# Side-chain changes in a minibinder against a DUF2190 protein

The target was a DUF2190 domain-containing protein from Burkholderiales, possibly a single domain of it.

Target sequence: MGISSLFRGRVAEAAIAAHLILKGGVGAMSCVVAAAATDKLLGTSDELDHVTGEMVDMSVSPIASVRLGGTVVAGDPLTSDANGKAIATTTTGNRIIGFAEVGGVLNDVITYLRAPGVI

Starting binder: SMLEKLKNTYDDIVKNPEKYHEGYAPYTPEQKALAKKRIPRLERAFKKIVKKIKKNGSVSKLERFKAIHIINFVNRVGSEKDLERLKKIMEEL

Modelled complex:
Amino acid sequence: MGISSLFRGRVAEAAIAAHLILKGGVGAMSCVVAAAATDKLLGTSDELDHVTGEMVDMSVSPIASVRLGGTVVAGDPLTSDANGKAIATTTTGNRIIGFAEVGGVLNDVITYLRAPGVI
Amino acid sequence: SMLEKLKNTYDDIVKNPEKYHEGYAPYTPEQKALAKKRIPRLERAFKKIVKKIKKNGSVSKLERFKAIHIINFVNRVGSEKDLERLKKIMEEL
């Protein structure tokens, strides 16, 4: 059995709801919800809501979960919308967190295969 | 039952912390202090989930994973008293 879960601790610089895409904040080892497909996407928040100042166990797991900002199909490369929800993208230059493992619709929480990069 | 499965998972987490803590980067002392501050809110969220299980017989898959995550979080950063309060919530609610 390989590694199923990997988490890195980061301090929330704003409120962070569960299963959203994260970028770094201003401070060292901090995070906030991502707001754009061109943000430097680091990982996803876990199952628990966070308030400012709380520790976030940011998921960097090979298979992780994310809330959708629209309809996706399995295999779609995923980027962030304005609210840190995952949307499919075909736009060159967008950053991705990985690829949808399953399909879903707005506000579903799905699993994705983590493969951070730029398409 | 779902509640019995949750109690069994609690026991497994407490007895086998290395199994459940593997993948988590170690906190610095400052990070651990911040993490401990989450425990009261997490305990309240755990109680709500257990109440739903007792009332309805089940909760959603996401809610079940949240409950398990709370147990593991408290086991990683909390005290034995914090764990005991979670156990009592499952036994007494």
């Amino acid at each position: 059995m390989g590694i199923s879960s990997l988490f890195r601790g980061r301090v929330a610089e704003a409120a962070i709801a569960a299963h959203l895409i994260l970028k770094g904040g201003v401070g060292a080892m901090s995070c906030v919800v991502a707001a754009a497909a061109t943000d430097k996407l680091l990982g996803t928040s876990d199952e628990l809501d966070h308030v400012t100042g709380e520790m976030v166990d940011m998921s960097v797991s090979p298979i992780a979960s994310v809330r959708l900002g629209g309809t996706v199909v399995a295999g779609d490369p995923l980027t962030s919308d304005a609210n840190g929800k995952a949307i499919a993208t075909t736009t060159t230059g967008n950053r991705i967190i990985g690829f949808a493992e399953v399909g879903g619709v707005l506000n579903d929480v799905i699993t994705y295969l983590r493969a951070p990069g730029v398409i | 039952s779902m509640l019995e499965k949750l109690k069994n998972t609690y026991d497994d987490i407490v007895k086998n912390p290395e199994k459940y803590h593997e993948g988590y980067a170690p906190y610095t002392p400052e990070q651990k202090a911040l993490a401990k501050k989450r425990i009261p809110r997490l305990e309240r969220a755990f109680k709500k989930i257990v109440k739903k299980i007792k009332k309805n017989g089940s909760v959603s898959k996401l809610e079940r994973f949240k409950a398990i995550h709370i147990i593991n979080f408290v086991n990683r950063v909390g005290s034995e008293k914090d764990l005991e309060r979670l156990k009592k919530i499952m036994e007494e609610l």

All structures and outcomes here are computed predictions, with no experimental check.

## The helices and the loop beside target Phe7

The first mutant, with threonine in place of the binder's Leu34, was predicted to be neutral. Either side chain rested against target Met55 from helix 3, and the starting design remained the baseline.

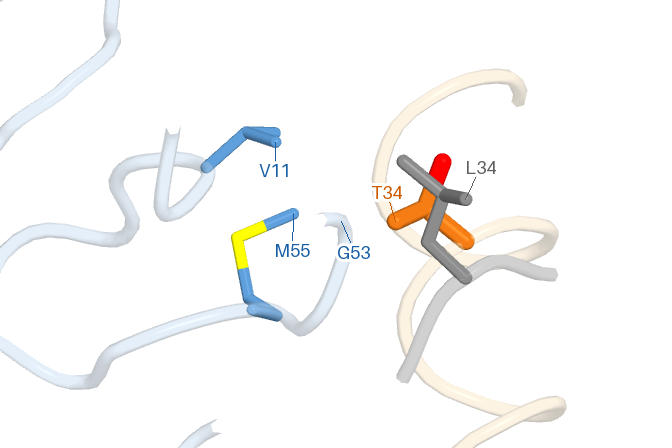
Threonine in place of Leu34 near target Val11 and Met55, with the old side chain gray, the new one orange and target residues blue. Each close-up shows one of several predicted models, with close polar atoms joined by dashes; the text goes by what most predictions agree on, which may be fewer bonds.

Tyrosine in place of Phe65, in helix 4, ranked about the same and was not kept. Both rings only grazed target Glu47, and the added hydroxyl found no partner.

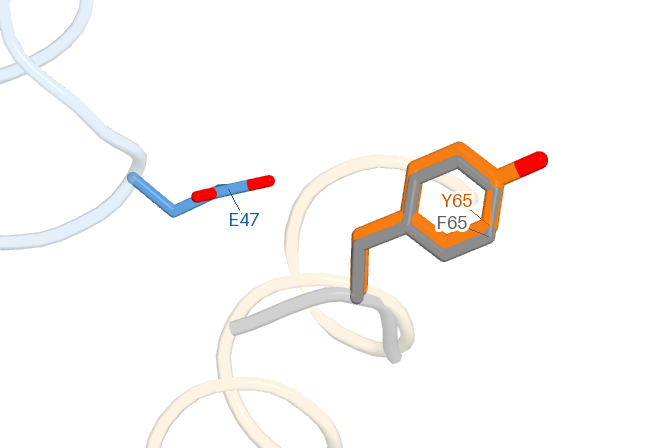
Tyrosine in place of Phe65, beside target Glu47.

Leucine in place of Ala25, together with lysine in place of His69, ranked better and became the baseline. In the loop, Leu25 preserved the backbone hydrogen bond to target Phe7 and the contact with target Arg8, while also reaching target Leu6. On helix 4, Lys69 gave up target Asp46 but turned a hydrogen bond with target Glu47 into a salt bridge. Binder Gln31 also gained a hydrogen bond to the backbone of target Gly9. Either the added nonpolar surface or the charge pairing could have helped.

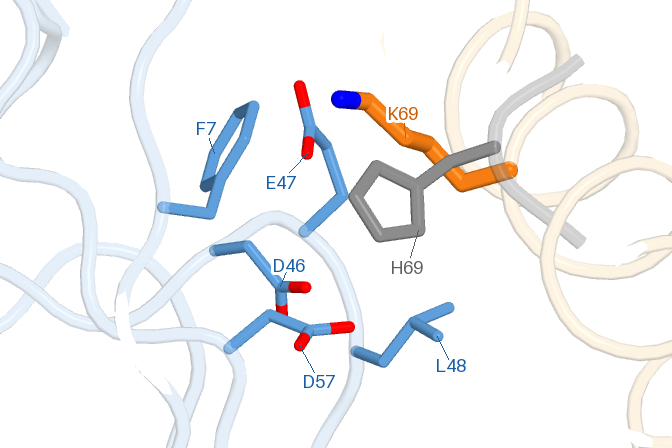
Lysine in place of His69, near target Asp46, Glu47 and Leu48.

Histidine in place of Arg38, in helix 3, was predicted to strengthen binding and was carried forward. It stayed against target Leu48 and His50, exchanged a salt bridge with target Glu54 for a hydrogen bond, and lost hydrogen bonds to target His50 and Met55. Those losses hardly explained a gain, though a new salt bridge between binder Lys66 and target Asp49 may have contributed.

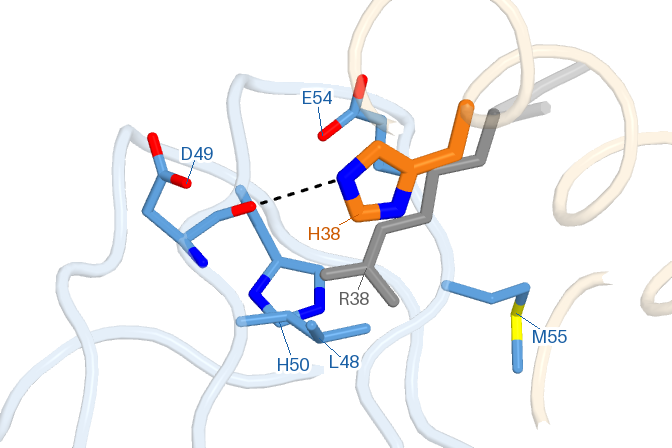
Histidine in place of Arg38, near target Asp49, His50 and Glu54.

With valine in place of Leu25, the ranking held level and the baseline stayed. The shorter side chain lost target Leu6 but kept the backbone bond to target Phe7, suggesting that the extra reach mattered little.

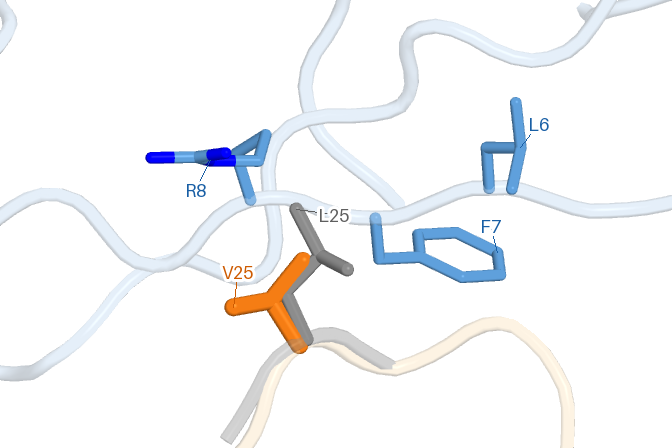
Valine in place of Leu25, beside target Leu6, Phe7 and Arg8.

A mutant with leucine in place of both His38 and Ile68 was a poorer predicted binder and was dropped. Leu38 touched only target Glu54, losing histidine's hydrogen bonds to that residue and to the backbone of target Asp49. Position 68, in helix 4, had no consistent target contact either way, so the loss of polarity at 38 seemed the likelier cause.

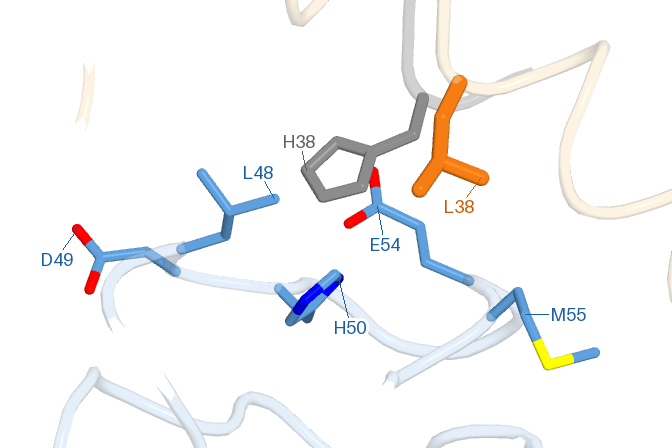
Leucine in place of His38, near target Asp49, His50 and Glu54.

Aspartate in place of Gln31, in helix 3, was expected to reduce affinity, so glutamine stayed. Both lay against target Met55, and the contacts left the decline unexplained.

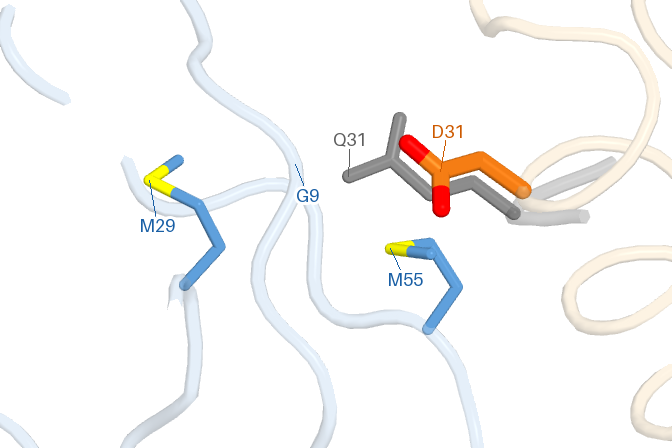
Aspartate in place of Gln31, near target Gly9 and Met55.

## Around target Arg67, Asp49 and Leu6

Glutamate in place of Leu62, combined with tryptophan in place of Ile70, was predicted to be beneficial, and both helix 4 changes entered the baseline. Position 62 traded a nonpolar contact with target Val109 for a salt bridge with target Arg67, while Trp70, like isoleucine, only brushed target Leu48. Elsewhere, binder Lys66 gained a hydrogen bond to the backbone of target Glu47, and binder His38 let go of target Leu48, Asp49 and His50. The new charge pair was a plausible cause, but neither change was tried alone.

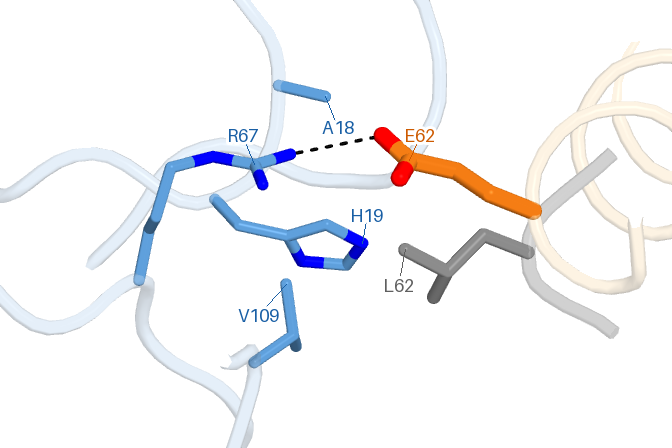
Glutamate in place of Leu62, near target Arg67 and Val109.

Valine in place of Leu25, tried on this baseline, made no appreciable difference to predicted binding and was left out. Side-chain contact with target Leu6 and Phe7 disappeared, but the backbone hydrogen bond, which uses no side-chain atoms, survived.

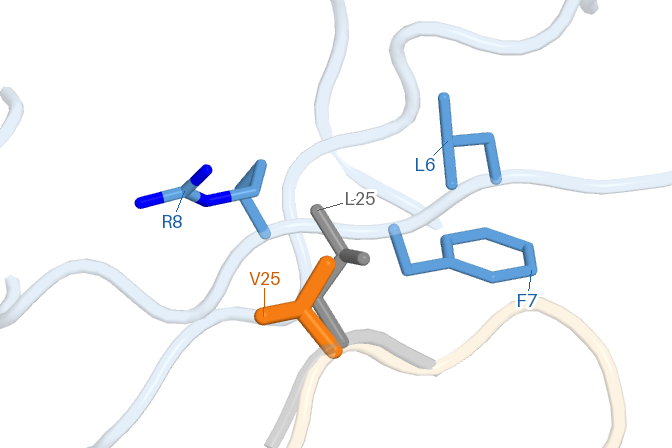
Valine in place of Leu25, alongside target Leu6, Phe7 and Arg8.

Glutamate in place of Leu42, in helix 3, ranked far worse and was discarded. Leucine had leaned on target His50, whereas glutamate brought a negative charge close to target Asp49. Repulsion probably unsettled the wider interface, since binder Gln31 and Lys66 both lost their hydrogen bonds to the target backbone.

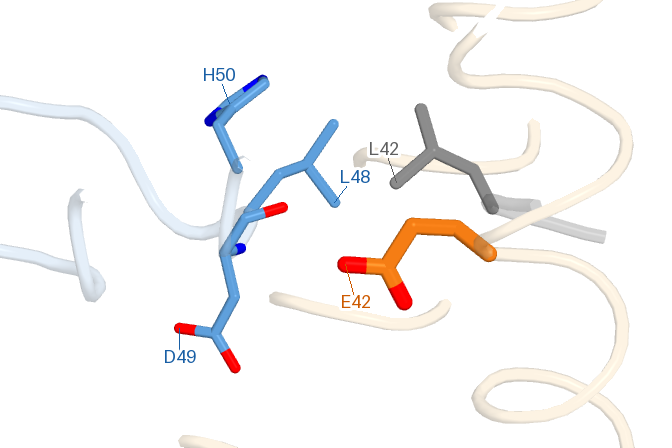
Glutamate in place of Leu42, near target Leu48, Asp49 and His50.

Aspartate in place of Glu62 was predicted to weaken binding greatly, and glutamate was retained. The salt bridge with target Arg67 vanished, Asp62 found no stable partner, and the binder shifted on the target. Aspartate has the same charge but is one methylene shorter, so reach appeared to matter here.

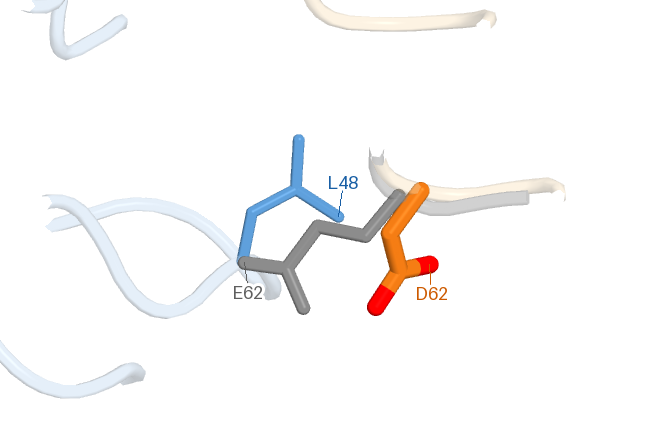
Aspartate in place of Glu62, with target Leu48 drawn and the old binder laid onto the new pose.

## Target Met55 and the acidic residues

Threonine in place of Gln31, along with asparagine in place of Lys66, gave a much poorer predicted binder, and neither was kept. In the baseline, Gln31 had engaged target Met55 and the backbone of target Gly9, while Lys66 had held target Asp49 and the backbone of target Glu47. The mutant could not be placed reliably on the target, so its contacts were unknown, as was each change's share of the loss.

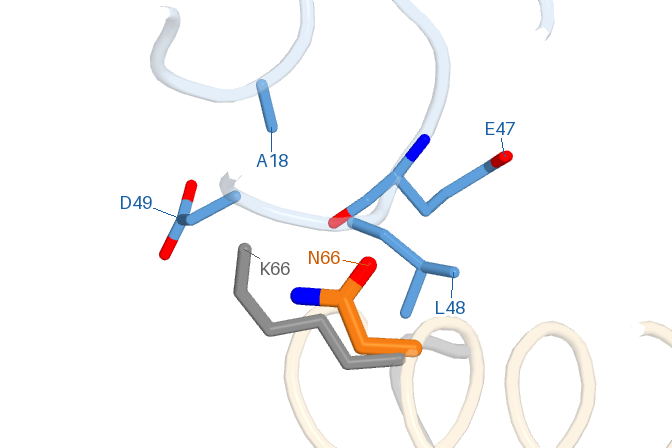
Asparagine in place of Lys66 near target Glu47 and Asp49, with the mutant laid onto the earlier design's pose.

Arginine in place of Tyr27, in the loop, was predicted to be strongly deleterious and was set aside. Tyrosine had both covered target Met55 and hydrogen-bonded to target Asp57. Arginine formed a salt bridge with that aspartate but abandoned the methionine, and binder Gln31 lost its bond to target Gly9. A charge pair apparently could not replace the ring's packing.

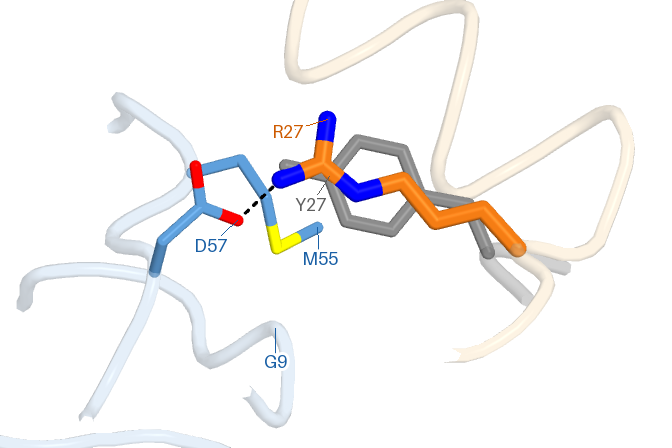
Arginine in place of Tyr27, near target Gly9, Met55 and Asp57.

Tyrosine in place of Lys66, paired with histidine in place of Arg76, was expected to reduce affinity sharply, leaving the baseline unchanged. Tyr66 settled against target Leu48 without lysine's bonds to target Glu47 and Asp49. Farther along helix 4, the shorter, mostly uncharged His76 lost the salt bridge to target Asp57. Each change removed a positive partner for an acidic residue, so either could have been responsible.

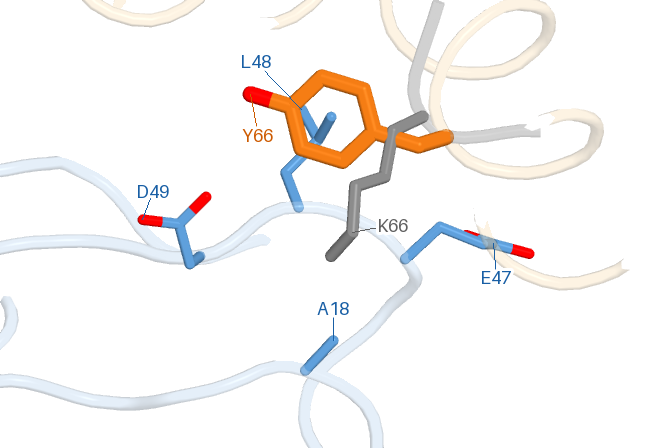
Tyrosine in place of Lys66, near target Glu47, Leu48 and Asp49.

The mutant with threonine in place of Glu22 and asparagine in place of Lys66 ranked far worse and was not adopted. In the loop, position 22 went from contacting target Ile3 to skimming target Ser5. Asn66 only glanced off target Leu48, losing lysine's bonds, and binder Glu62 parted from target Arg67. Every mutant lacking Lys66 had fared badly, which suggested it mattered, although each carried a second change.

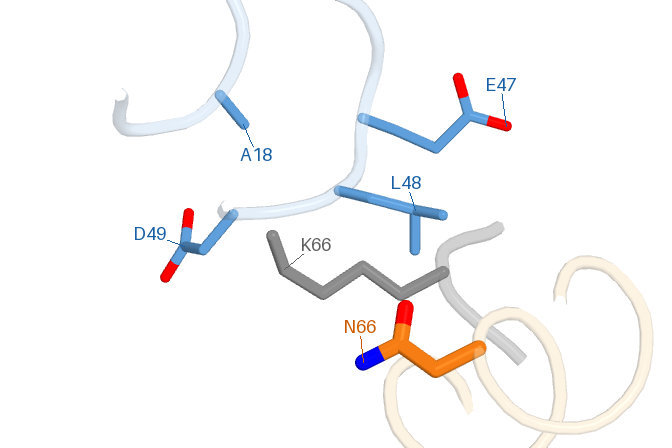
Asparagine in place of Lys66, near target Glu47, Leu48 and Asp49.

## Helix 3 and the loop along the target's strands

Glutamine in place of His38 was expected to enhance affinity and joined the baseline. Histidine by then touched only target Glu54. Glutamine kept that contact, reached target Met55 and hydrogen-bonded to its backbone. A flexible, neutral amide seemed well suited to this strand, though the bond alone could not be the whole reason, because the original arginine had made it too.

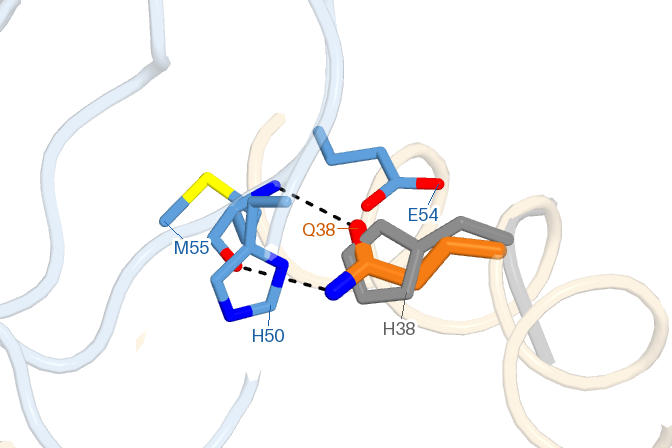
Glutamine in place of His38, near target His50, Glu54 and Met55.

Valine in place of Leu25, this time with lysine in place of Phe65, ranked worse and was dropped. Val25 again shed side-chain contact with target Leu6 and Phe7. Lys65 lay against target Glu47 without forming a salt bridge, and binder Lys66 lost its bond to that residue's backbone. Since valine alone had been neutral on earlier baselines, Lys65 or the combination was the more probable cause.

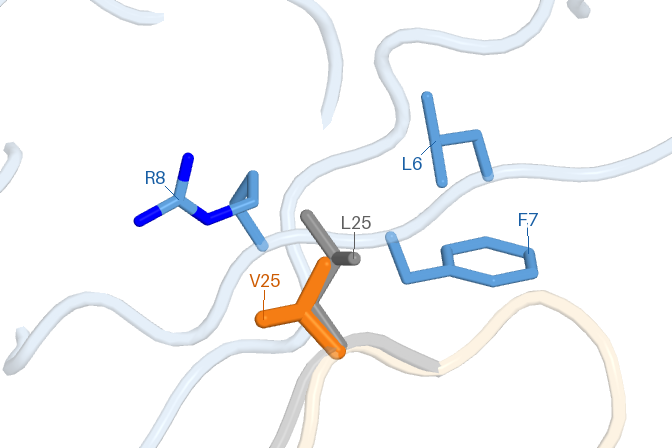
Valine in place of Leu25, next to target Leu6, Phe7 and Arg8.

Phenylalanine in place of Gln38 was predicted to weaken binding substantially, so glutamine remained. The ring met target Val51, Gly53 and Glu54 but lost both the packing and the hydrogen bond with target Met55. As with leucine earlier, a nonpolar side chain seemed a poor match for the polar groups here.

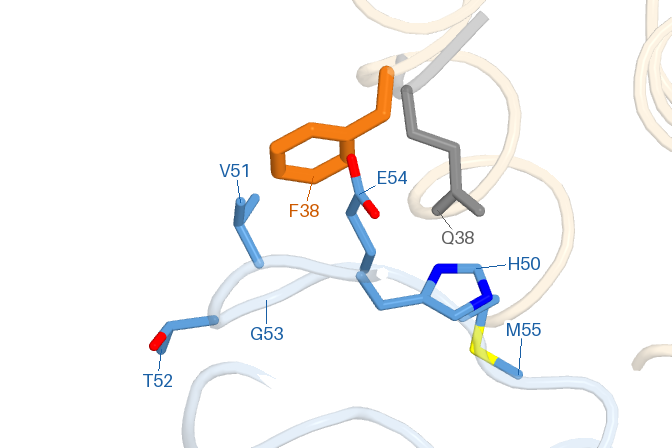
Phenylalanine in place of Gln38, near target Val51, Gly53, Glu54 and Met55.

Tryptophan in place of Gln31 ranked far worse and was rejected. Glutamine had fitted against target Met55 while bonding to the backbone of target Gly9. The bulky indole may have been too large for that space, but no dependable binding arrangement emerged to show it.

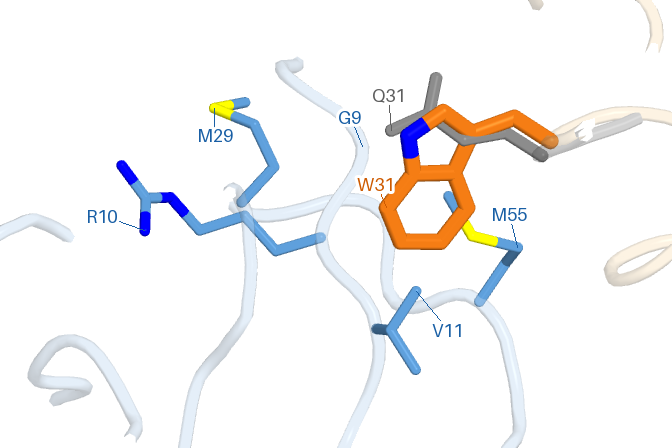
Tryptophan in place of Gln31 near target Gly9 and Met55, with the mutant laid onto the earlier design's pose.

## The whole interface

The best design was the baseline that arose from glutamine in place of His38. It differed from the start by carrying Leu25, Gln38, Glu62, Lys69 and Trp70, ranked far better, and had a confidently predicted interface.

Final binder: SMLEKLKNTYDDIVKNPEKYHEGYLPYTPEQKALAKKQIPRLERAFKKIVKKIKKNGSVSKEERFKAIKWINFVNRVGSEKDLERLKKIMEEL

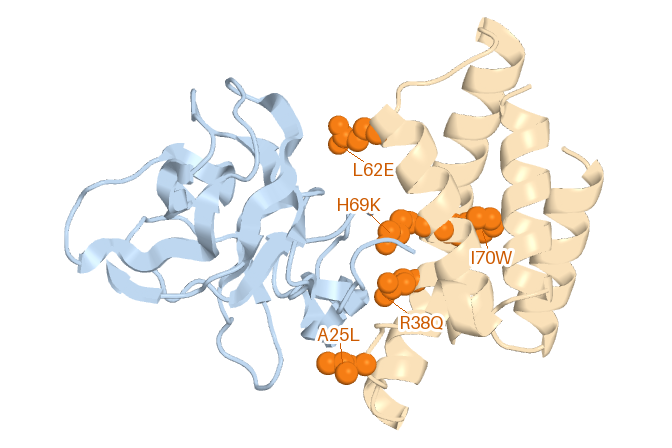
The final complex, with the target pale blue, the binder pale orange and the side chains that differ from the start as orange spheres.

The predictions favored a binder loop whose Gly23 and residue 25 paired backbone to backbone with target Phe7, with either leucine or valine serving at 25. Binder Tyr27, Gln31, Leu34 and Ala35 surrounded target Met55. Position 34 tolerated threonine, but the preferred residues at 27 and 31 were tyrosine and glutamine, each combining packing with a hydrogen bond. At 38, a medium-sized polar side chain ranked best, glutamine above all.

Elsewhere, the favored design matched the target's charges: binder Arg41, Lys66, Lys69 and Arg76 met target Glu54, Asp49, Glu47 and Asp57, respectively, and binder Glu62 reached target Arg67. The predictions argued against glutamate at 42, a shorter acid at 62, arginine at 27, aspartate or tryptophan at 31, and nonpolar residues at 38. On the less direct evidence of paired changes, they also favored leaving Lys66 and Arg76 in place.